Q: How does a small helical binder grip a surface made mostly of strands, where aromatic rings lie among polar and charged groups? Covering a ring may also bury a charge that needs a partner. The target here is a cyclophilin-like domain-containing protein from Bacillota.

Target sequence: MSIRAGETVFTATLADNSSAQALKDLLRASPLTVDLHDYNNMEKVGTLGTTLPENDERITTEPGDLILYQGNSLCIYYDTNTWDFTRLGKINDVTQAELKQALGEGDISVTLELLIPQ

Starting binder: GMTLKELIEIFESYVKNLSEEQQEEIKEAVEEAVASGDDKDIKKIEKLMKKFGVPFDDQRKLMYMLKEFVKEN

Predicted structure:
């Protein structure tokens, strides 16, 4: 999966669970744009516009973690937070600094897309 | 430090559009969670806000403040 934020494109590895599978199914139909808001420079969060299956477990996040919160919201974490979350995946080979630079300090729209070779 | 009274006032400001019964239920749940420090009681507040239709952005802000308050007190 790719995540486009302005001119930056990240790749991410999706988790092996029903929540991540439902996200793949959405992305098979079309790319998905998510409008994200920043909370305390720790994460970006925005609604998916639909509800996916939840697979909550106690998670301590890391930079690049992709989280489904309450079945309806995408979280991209920069930092550590411990709570009941559903794991969707993780951005590959990324540092906190790279994420903060690409995503900025304010609101941003990101586009999620499956990587389909031609 | 933030006091319990200040935390409750913040919650009240975010939930003022809910019914009086819903506002009281959230207030009581906040007091219980602070008193216990138990994740179960914190999670109850999270579920109530979702059930009552508190905007997601407001829920996120309130949960962050509550978790930090309980951790520090």
């Amino acid at each position: 999966m790719s995540i486009r934020a302005g001119e930056t494109v990240f790749t991410a590895t999706l988790a092996d669970n029903s929540s991540a599978q439902a996200l793949k199914d959405l992305l098979r139909a079309s790319p998905l744009t998510v409008d994200l808001h920043d909370y305390n420079n720790m994460e970006k969060v925005g609604t998916l516009g639909t509800t996916l299956p939840e697979n909550d477990e106690r998670i301590t996040t890391e930079p690049g973690d992709l989280i489904l919160y309450q079945g309806n919201s995408l979280c991209i974490y920069y930092d550590t937070n411990t709570w009941d979350f559903t794991r969707l995946g993780k951005i590959n080979d990324v540092t906190q600094a790279e994420l903060k630079q690409a995503l900025g300090e304010g609101d941003i729209s990101v586009t999620l897309e499956l990587l389909i070779p031609q | 430090g933030m006091t319990l009274k200040e935390l409750i006032e913040i919650f009240e400001s975010y939930v003022k559009n809910l019914s009086e019964e819903q506002q009281e239920e959230i207030k009581e749940a906040v007091e219980e969670a602070v008193a216990s420090g138990d994740d179960k009681d914190i999670k109850k507040i999270e579920k109530l806000m979702k059930k009552f239709g508190v905007p997601f952005d407001d829920q996120r802000k309130l949960m962050y403040m509550l978790k930090e308050f309980v951790k520090e007190n």

A: Every structure and binding outcome here is a computed prediction, with no assay behind it. Each variant carries mutations in the binder and is compared with the reference, the best design so far. The starting binder has no reliable placement on the target, so its contacts are unknown.

Q: Take isoleucine 42 to methionine in helix 3, with glutamine 59 to phenylalanine in helix 4. Which way does predicted affinity move?

A: Downward. The binder's placement stays uncertain, and neither mutation can be blamed alone.

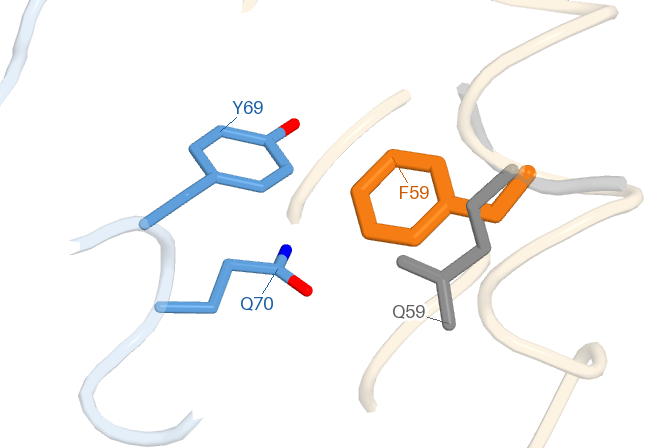
Glutamine 59 to phenylalanine near target Tyr69 and Gln70, with the old side chain gray, the new one orange and target residues blue. Only one of the repeated predictions is pictured each time, with dashes for its possible hydrogen bonds; a bond that most other predictions lack is treated as absent in the text.

Q: Do lysine 43 to glutamate and lysine 50 to leucine, both in helix 3, make the binder less effective?

A: Yes, less effective in the prediction. The pair removes two positive charges and adds a negative one, but no trustworthy complex shows whether that matters.

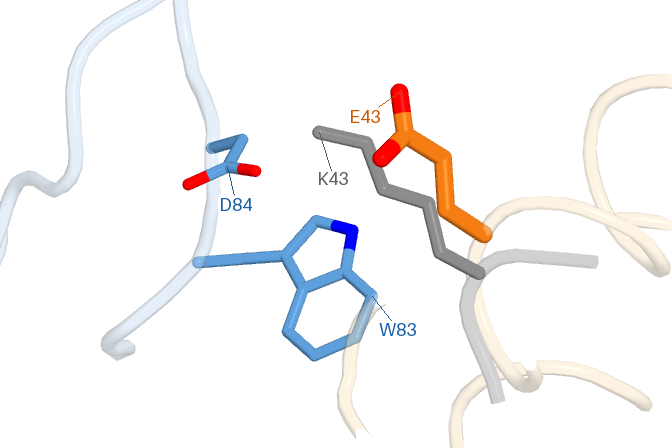
Lysine 43 to glutamate, with target Trp83 and Asp84.

Q: Would arginine 60 to isoleucine with tyrosine 64 to leucine, both in helix 4, be a gain or a loss?

A: A predicted loss. Two more hydrophobic side chains still leave the binding mode unresolved.

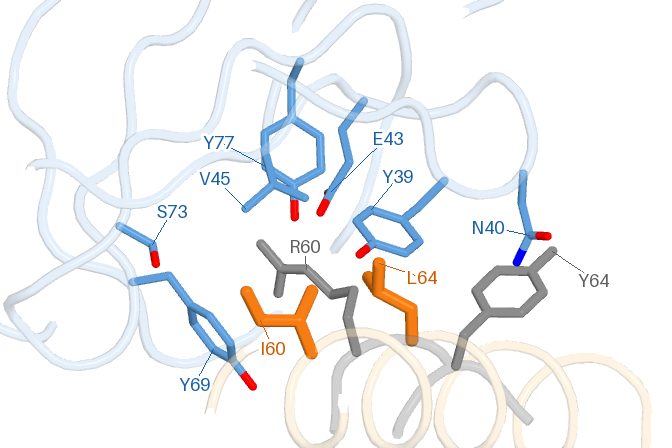
Arginine 60 to isoleucine and tyrosine 64 to leucine, with target Tyr39, Glu43 and Tyr69.

Q: Is lysine 43 to arginine a neutral change?

A: No, it is predicted to be detrimental, although the charge is preserved. No dependable contacts emerge to explain it.

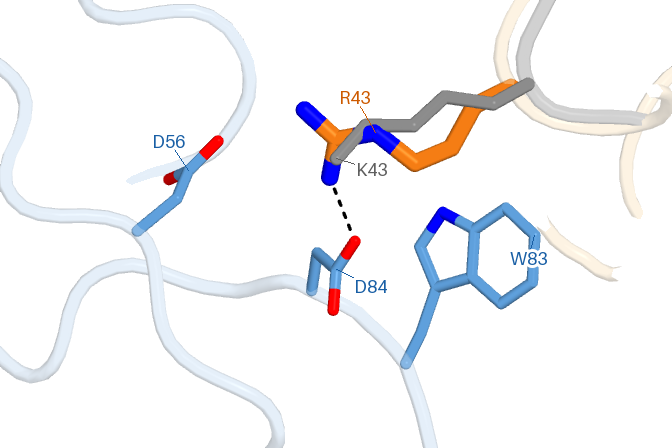
Lysine 43 to arginine, with target Asp56, Trp83 and Asp84.

Q: How does arginine 60 to valine stack up against the reference?

A: Behind it in predicted binding. The docking remains too uncertain to give a reason.

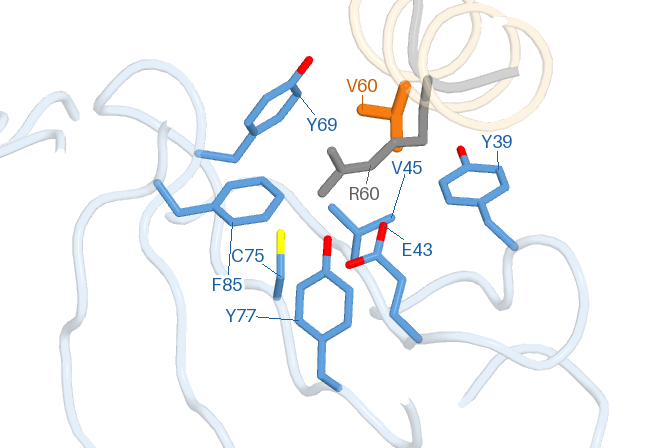
Arginine 60 to valine, with target Tyr39, Glu43, Val45 and Tyr69.

Q: Which way does aspartate 39 to glutamate, in helix 3, shift affinity?

A: Affinity likely drops. The acid gains a methylene, and the binder still lacks a clear placement.

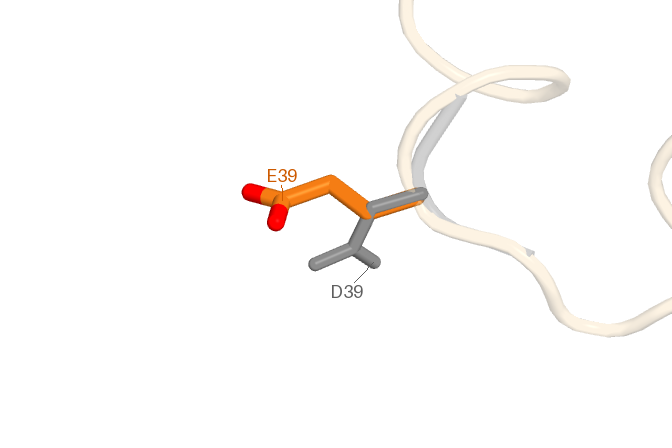
Aspartate 39 to glutamate, with the old binder laid onto the new pose and no target residue close enough to draw.

Q: Does phenylalanine 56 to leucine, in helix 4, weaken binding?

A: No, it strengthens predicted binding, and this variant becomes the reference. A credible complex appears, with Leu56 against target Tyr69. The smaller side chain may fit where a rigid ring cannot.

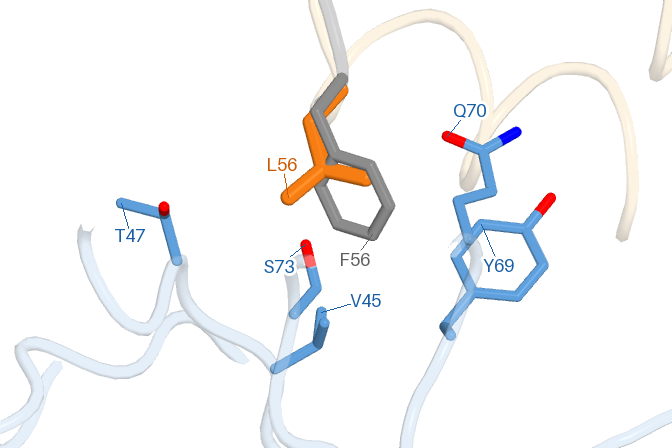
Phenylalanine 56 to leucine, with target Val45, Thr47, Tyr69 and Ser73.

Q: Binder Gln59 now hydrogen-bonds to target Gln70. Is glutamine 59 to lysine a gain or a loss?

A: A large predicted loss, and the placement becomes uncertain again. An amide can both donate and accept hydrogen bonds, whereas lysine only donates and brings a charge, which may suit this partner poorly.

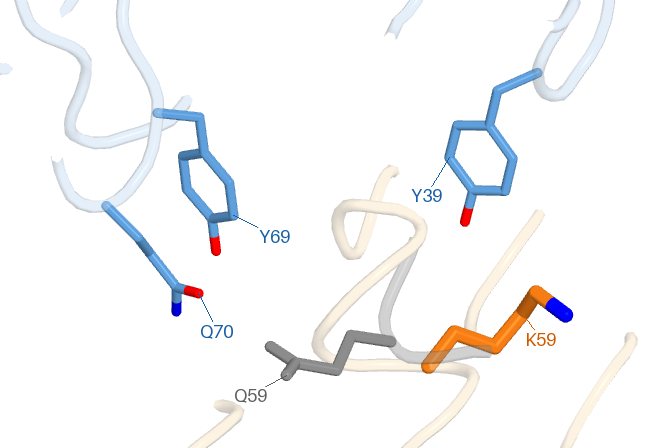
Glutamine 59 to lysine, with target Tyr39, Tyr69 and Gln70.

Q: Binder Lys67, in helix 4, hydrogen-bonds to target Asn81 and the Thr82 backbone, and rests on Trp83. Is lysine 67 to glutamine neutral?

A: Yes, about neutral in the prediction, so the reference stays. Gln67 only grazes those residues, while binder Leu56 picks up target Ser73. The lysine's bonds appear dispensable.

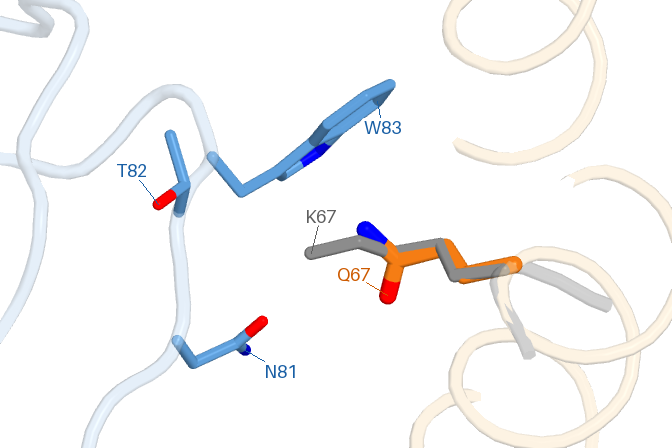
Lysine 67 to glutamine, with target Asn81, Thr82 and Trp83.

Q: Binder Lys50 lies against target Gln70, and binder Glu68 has no lasting contact. How does lysine 50 to leucine with glutamate 68 to aspartate compare?

A: It comes out ahead in predicted binding, and both mutations carry forward. Leu50 still meets target Gln70, and Asp68 stays clear of the target. Leucine may cover that spot at a lower desolvation cost, but the credit cannot be divided.

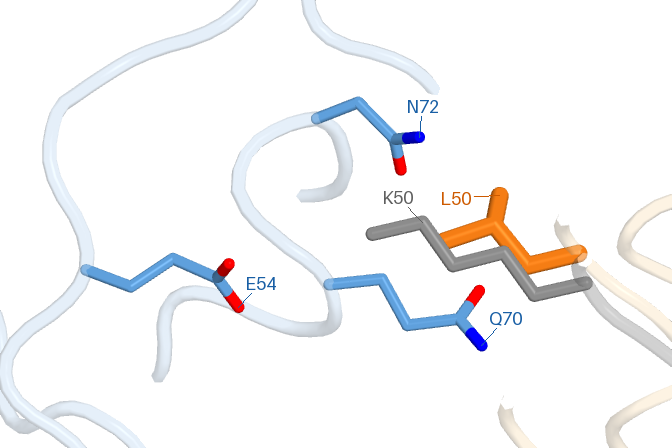
Lysine 50 to leucine, with target Glu54, Gln70 and Asn72.

Q: Binder Lys43 touches target Trp83 and forms a salt bridge with Asp84. Binder Arg60 pairs with target Glu43, packs against Tyr39 and Tyr69, and hydrogen-bonds to Tyr69 and Tyr77. Where do lysine 43 to threonine and arginine 60 to glutamate send affinity?

A: Sharply downward in the prediction, with no reliable complex left. Both salt bridge partners are removed, and Glu60 could repel target Glu43, though either mutation might dominate.

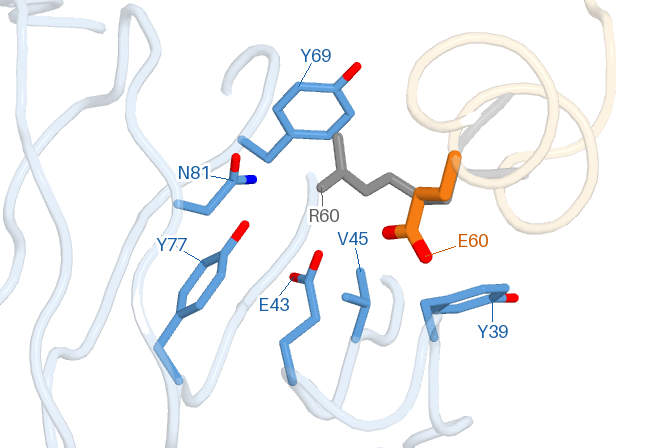
Arginine 60 to glutamate, with the variant laid onto the earlier design's pose beside target Tyr39, Glu43 and Tyr69.

Q: Binder Leu56 now contacts target Val45, Gly46, Tyr69 and Ser73, and Lys67 keeps its partners. Do leucine 56 to phenylalanine and lysine 67 to glutamate make the binder less effective?

A: Yes, far less by prediction, and the docking is unresolved. That fits the earlier preference for leucine at 56, although the charge reversal may contribute.

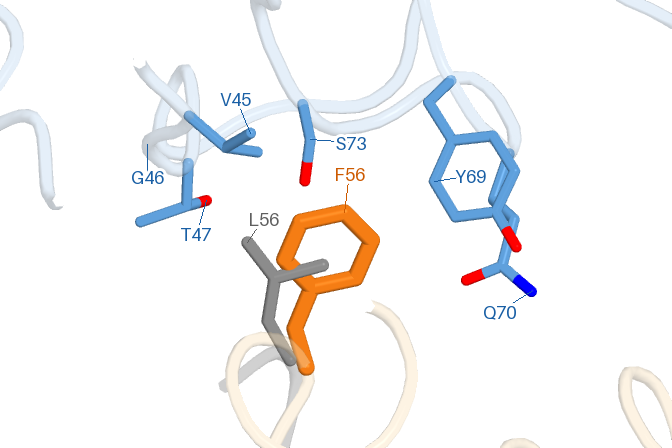
Leucine 56 to phenylalanine, with target Val45, Gly46, Tyr69 and Ser73.

Q: Binder Arg60 still has its salt bridge and tyrosine contacts. Would arginine 60 to valine be a gain or a loss in this reference?

A: A large predicted gain, giving a new reference. Val60 packs against target Tyr39 and Val45. Binder Asp57 moves its hydrogen bond and packing from target Tyr39 to His37, while binder Tyr64 leaves target Asn40 and bonds to Asn81.

A compact nonpolar side chain may let the helix settle better while avoiding the cost of burying arginine. The same mutation sets back the starting binder, so its benefit seems to depend on the intervening changes, perhaps Leu56 especially.

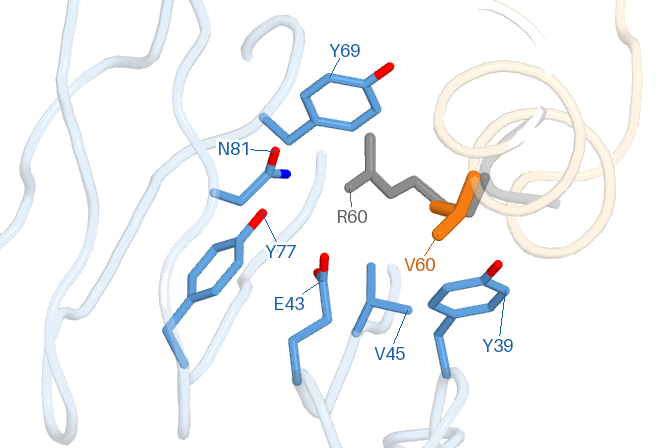
Arginine 60 to valine, with target Tyr39, Glu43, Val45 and Tyr69.

Q: Binder Gln59 bonds to target Gln70, and binder Lys61 leans on target Tyr39. Is glutamine 59 to arginine with lysine 61 to alanine neutral?

A: No, it is predicted to be very detrimental, leaving the placement in doubt. A positive charge at 59 again accompanies a loss, but alanine also shortens the chain that covers target Tyr39.

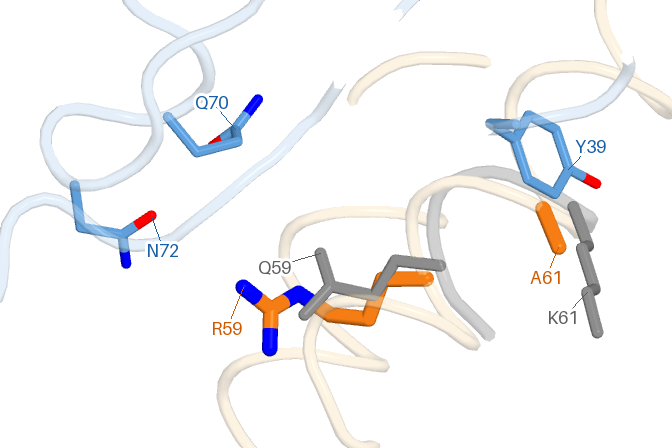
Lysine 61 to alanine and glutamine 59 to arginine, with target Tyr39, Gln70 and Asn72.

Q: Binder Ser19 sits in a loop, without steady target contact. How does serine 19 to proline stack up?

A: Roughly level in predicted binding, and it is not kept. Pro19 makes no lasting contact either, and the loop apparently tolerates its stiffness.

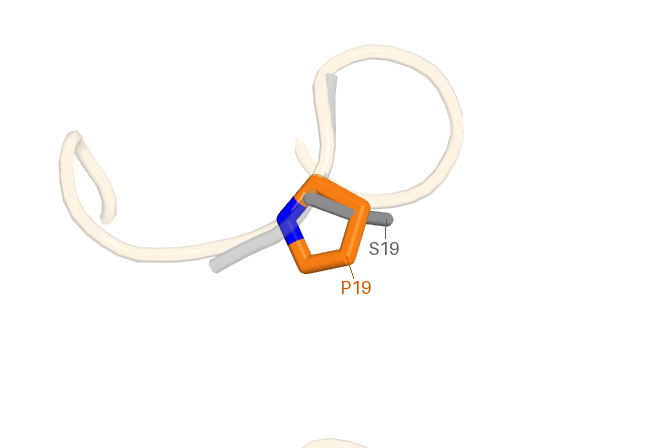
Serine 19 to proline, with no target residue close enough to draw.

Q: Binder Lys27, in helix 2, has no stable target partner. Binder Asp39 forms a salt bridge with target Arg58 and touches Trp83. Which way do lysine 27 to isoleucine and aspartate 39 to glutamate shift affinity?

A: It likely drops a long way. Ile27 stays off the interface and Glu39 keeps both partners, but binder Asp57 returns from target His37 to Tyr39, and Val60 loses target Val45. The longer acid may nudge the binder out of position, though an effect of Ile27 cannot be excluded.

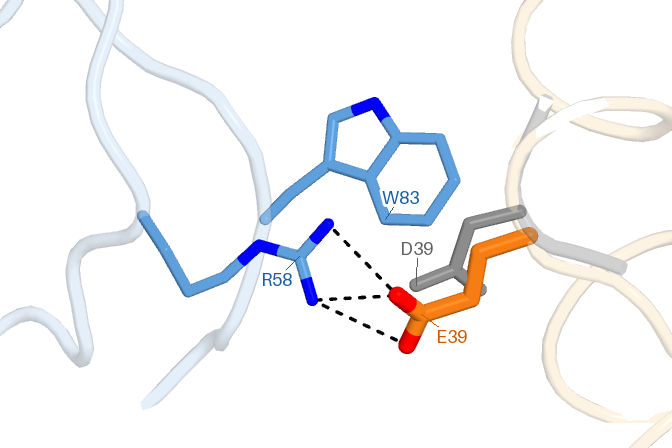
Aspartate 39 to glutamate, with target Arg58 and Trp83.

Q: Binder Tyr64 packs against target Tyr39, Glu43 and Asn81, hydrogen-bonding to the last two. Does tyrosine 64 to leucine, together with aspartate 39 to glutamate, weaken binding?

A: Yes, greatly in the prediction, and no dependable complex remains. Leucine offers neither ring nor hydroxyl, but glutamate at 39 is already suspect, so the tyrosine's share is unclear.

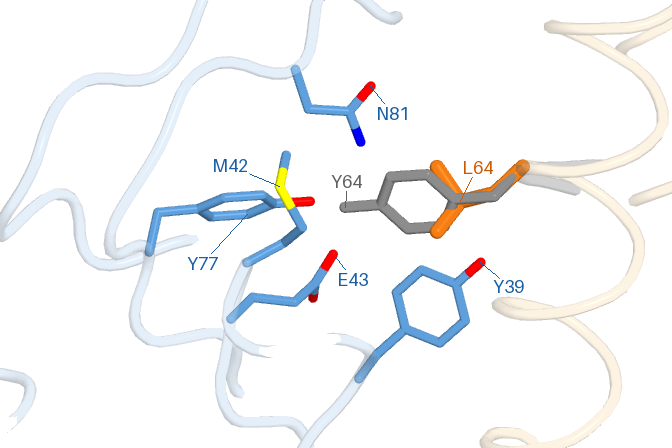
Tyrosine 64 to leucine, with the variant laid onto the earlier design's pose beside target Tyr39, Glu43 and Asn81.

Q: Binder Asp39 still meets target Arg58 and Trp83. Is aspartate 39 to serine a gain or a loss?

A: A large predicted loss, with the placement uncertain. Serine cannot form the salt bridge. Taken with the glutamate variants, this suggests that both charge and length matter.

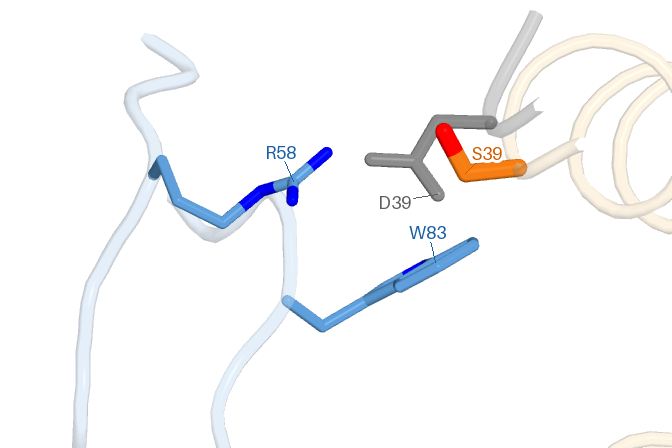
Aspartate 39 to serine, with target Arg58 and Trp83.

Q: Which design is best overall?

A: The one combining phenylalanine 56 to leucine, lysine 50 to leucine, glutamate 68 to aspartate and arginine 60 to valine. Its predicted binding is far better than the start's, and its interface is modelled with confidence.

Final binder: GMTLKELIEIFESYVKNLSEEQQEEIKEAVEEAVASGDDKDIKKIEKLMLKFGVPLDDQVKLMYMLKDFVKEN

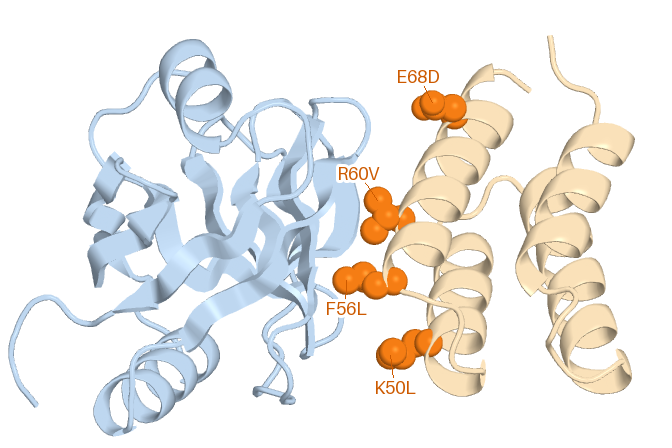
The whole final complex, with the target pale blue, the binder pale orange and side chains that differ from the start as orange spheres.

Q: What does this target want from a binder?

A: The predictions favor modestly sized hydrophobic residues on helix 4: Leu56 against target Val45, Gly46, Thr47, Tyr69 and Ser73, and, in that setting, Val60 against target Tyr39 and Val45. They also favor a short acid at binder position 39 for target Arg58, and a neutral amide at 59 for target Gln70.

Other contacts have less direct support. Binder Ile42, Lys43, Glu46, Met63 and Lys67 surround target Trp83, with Lys43 also pairing with Asp84 and Glu46 bonding to Tyr69. Binder Tyr64 links target Glu43 and Asn81, while Asp57, Lys61 and Leu50 meet target His37, Tyr39 and Gln70 respectively. Binder position 67 tolerates glutamine.

The predictions argue against phenylalanine at 56, a positive charge at 59, and a longer or uncharged side chain at 39. At 60, they prefer a close nonpolar fit to arginine's many polar bonds, once the rest of the binder supports it.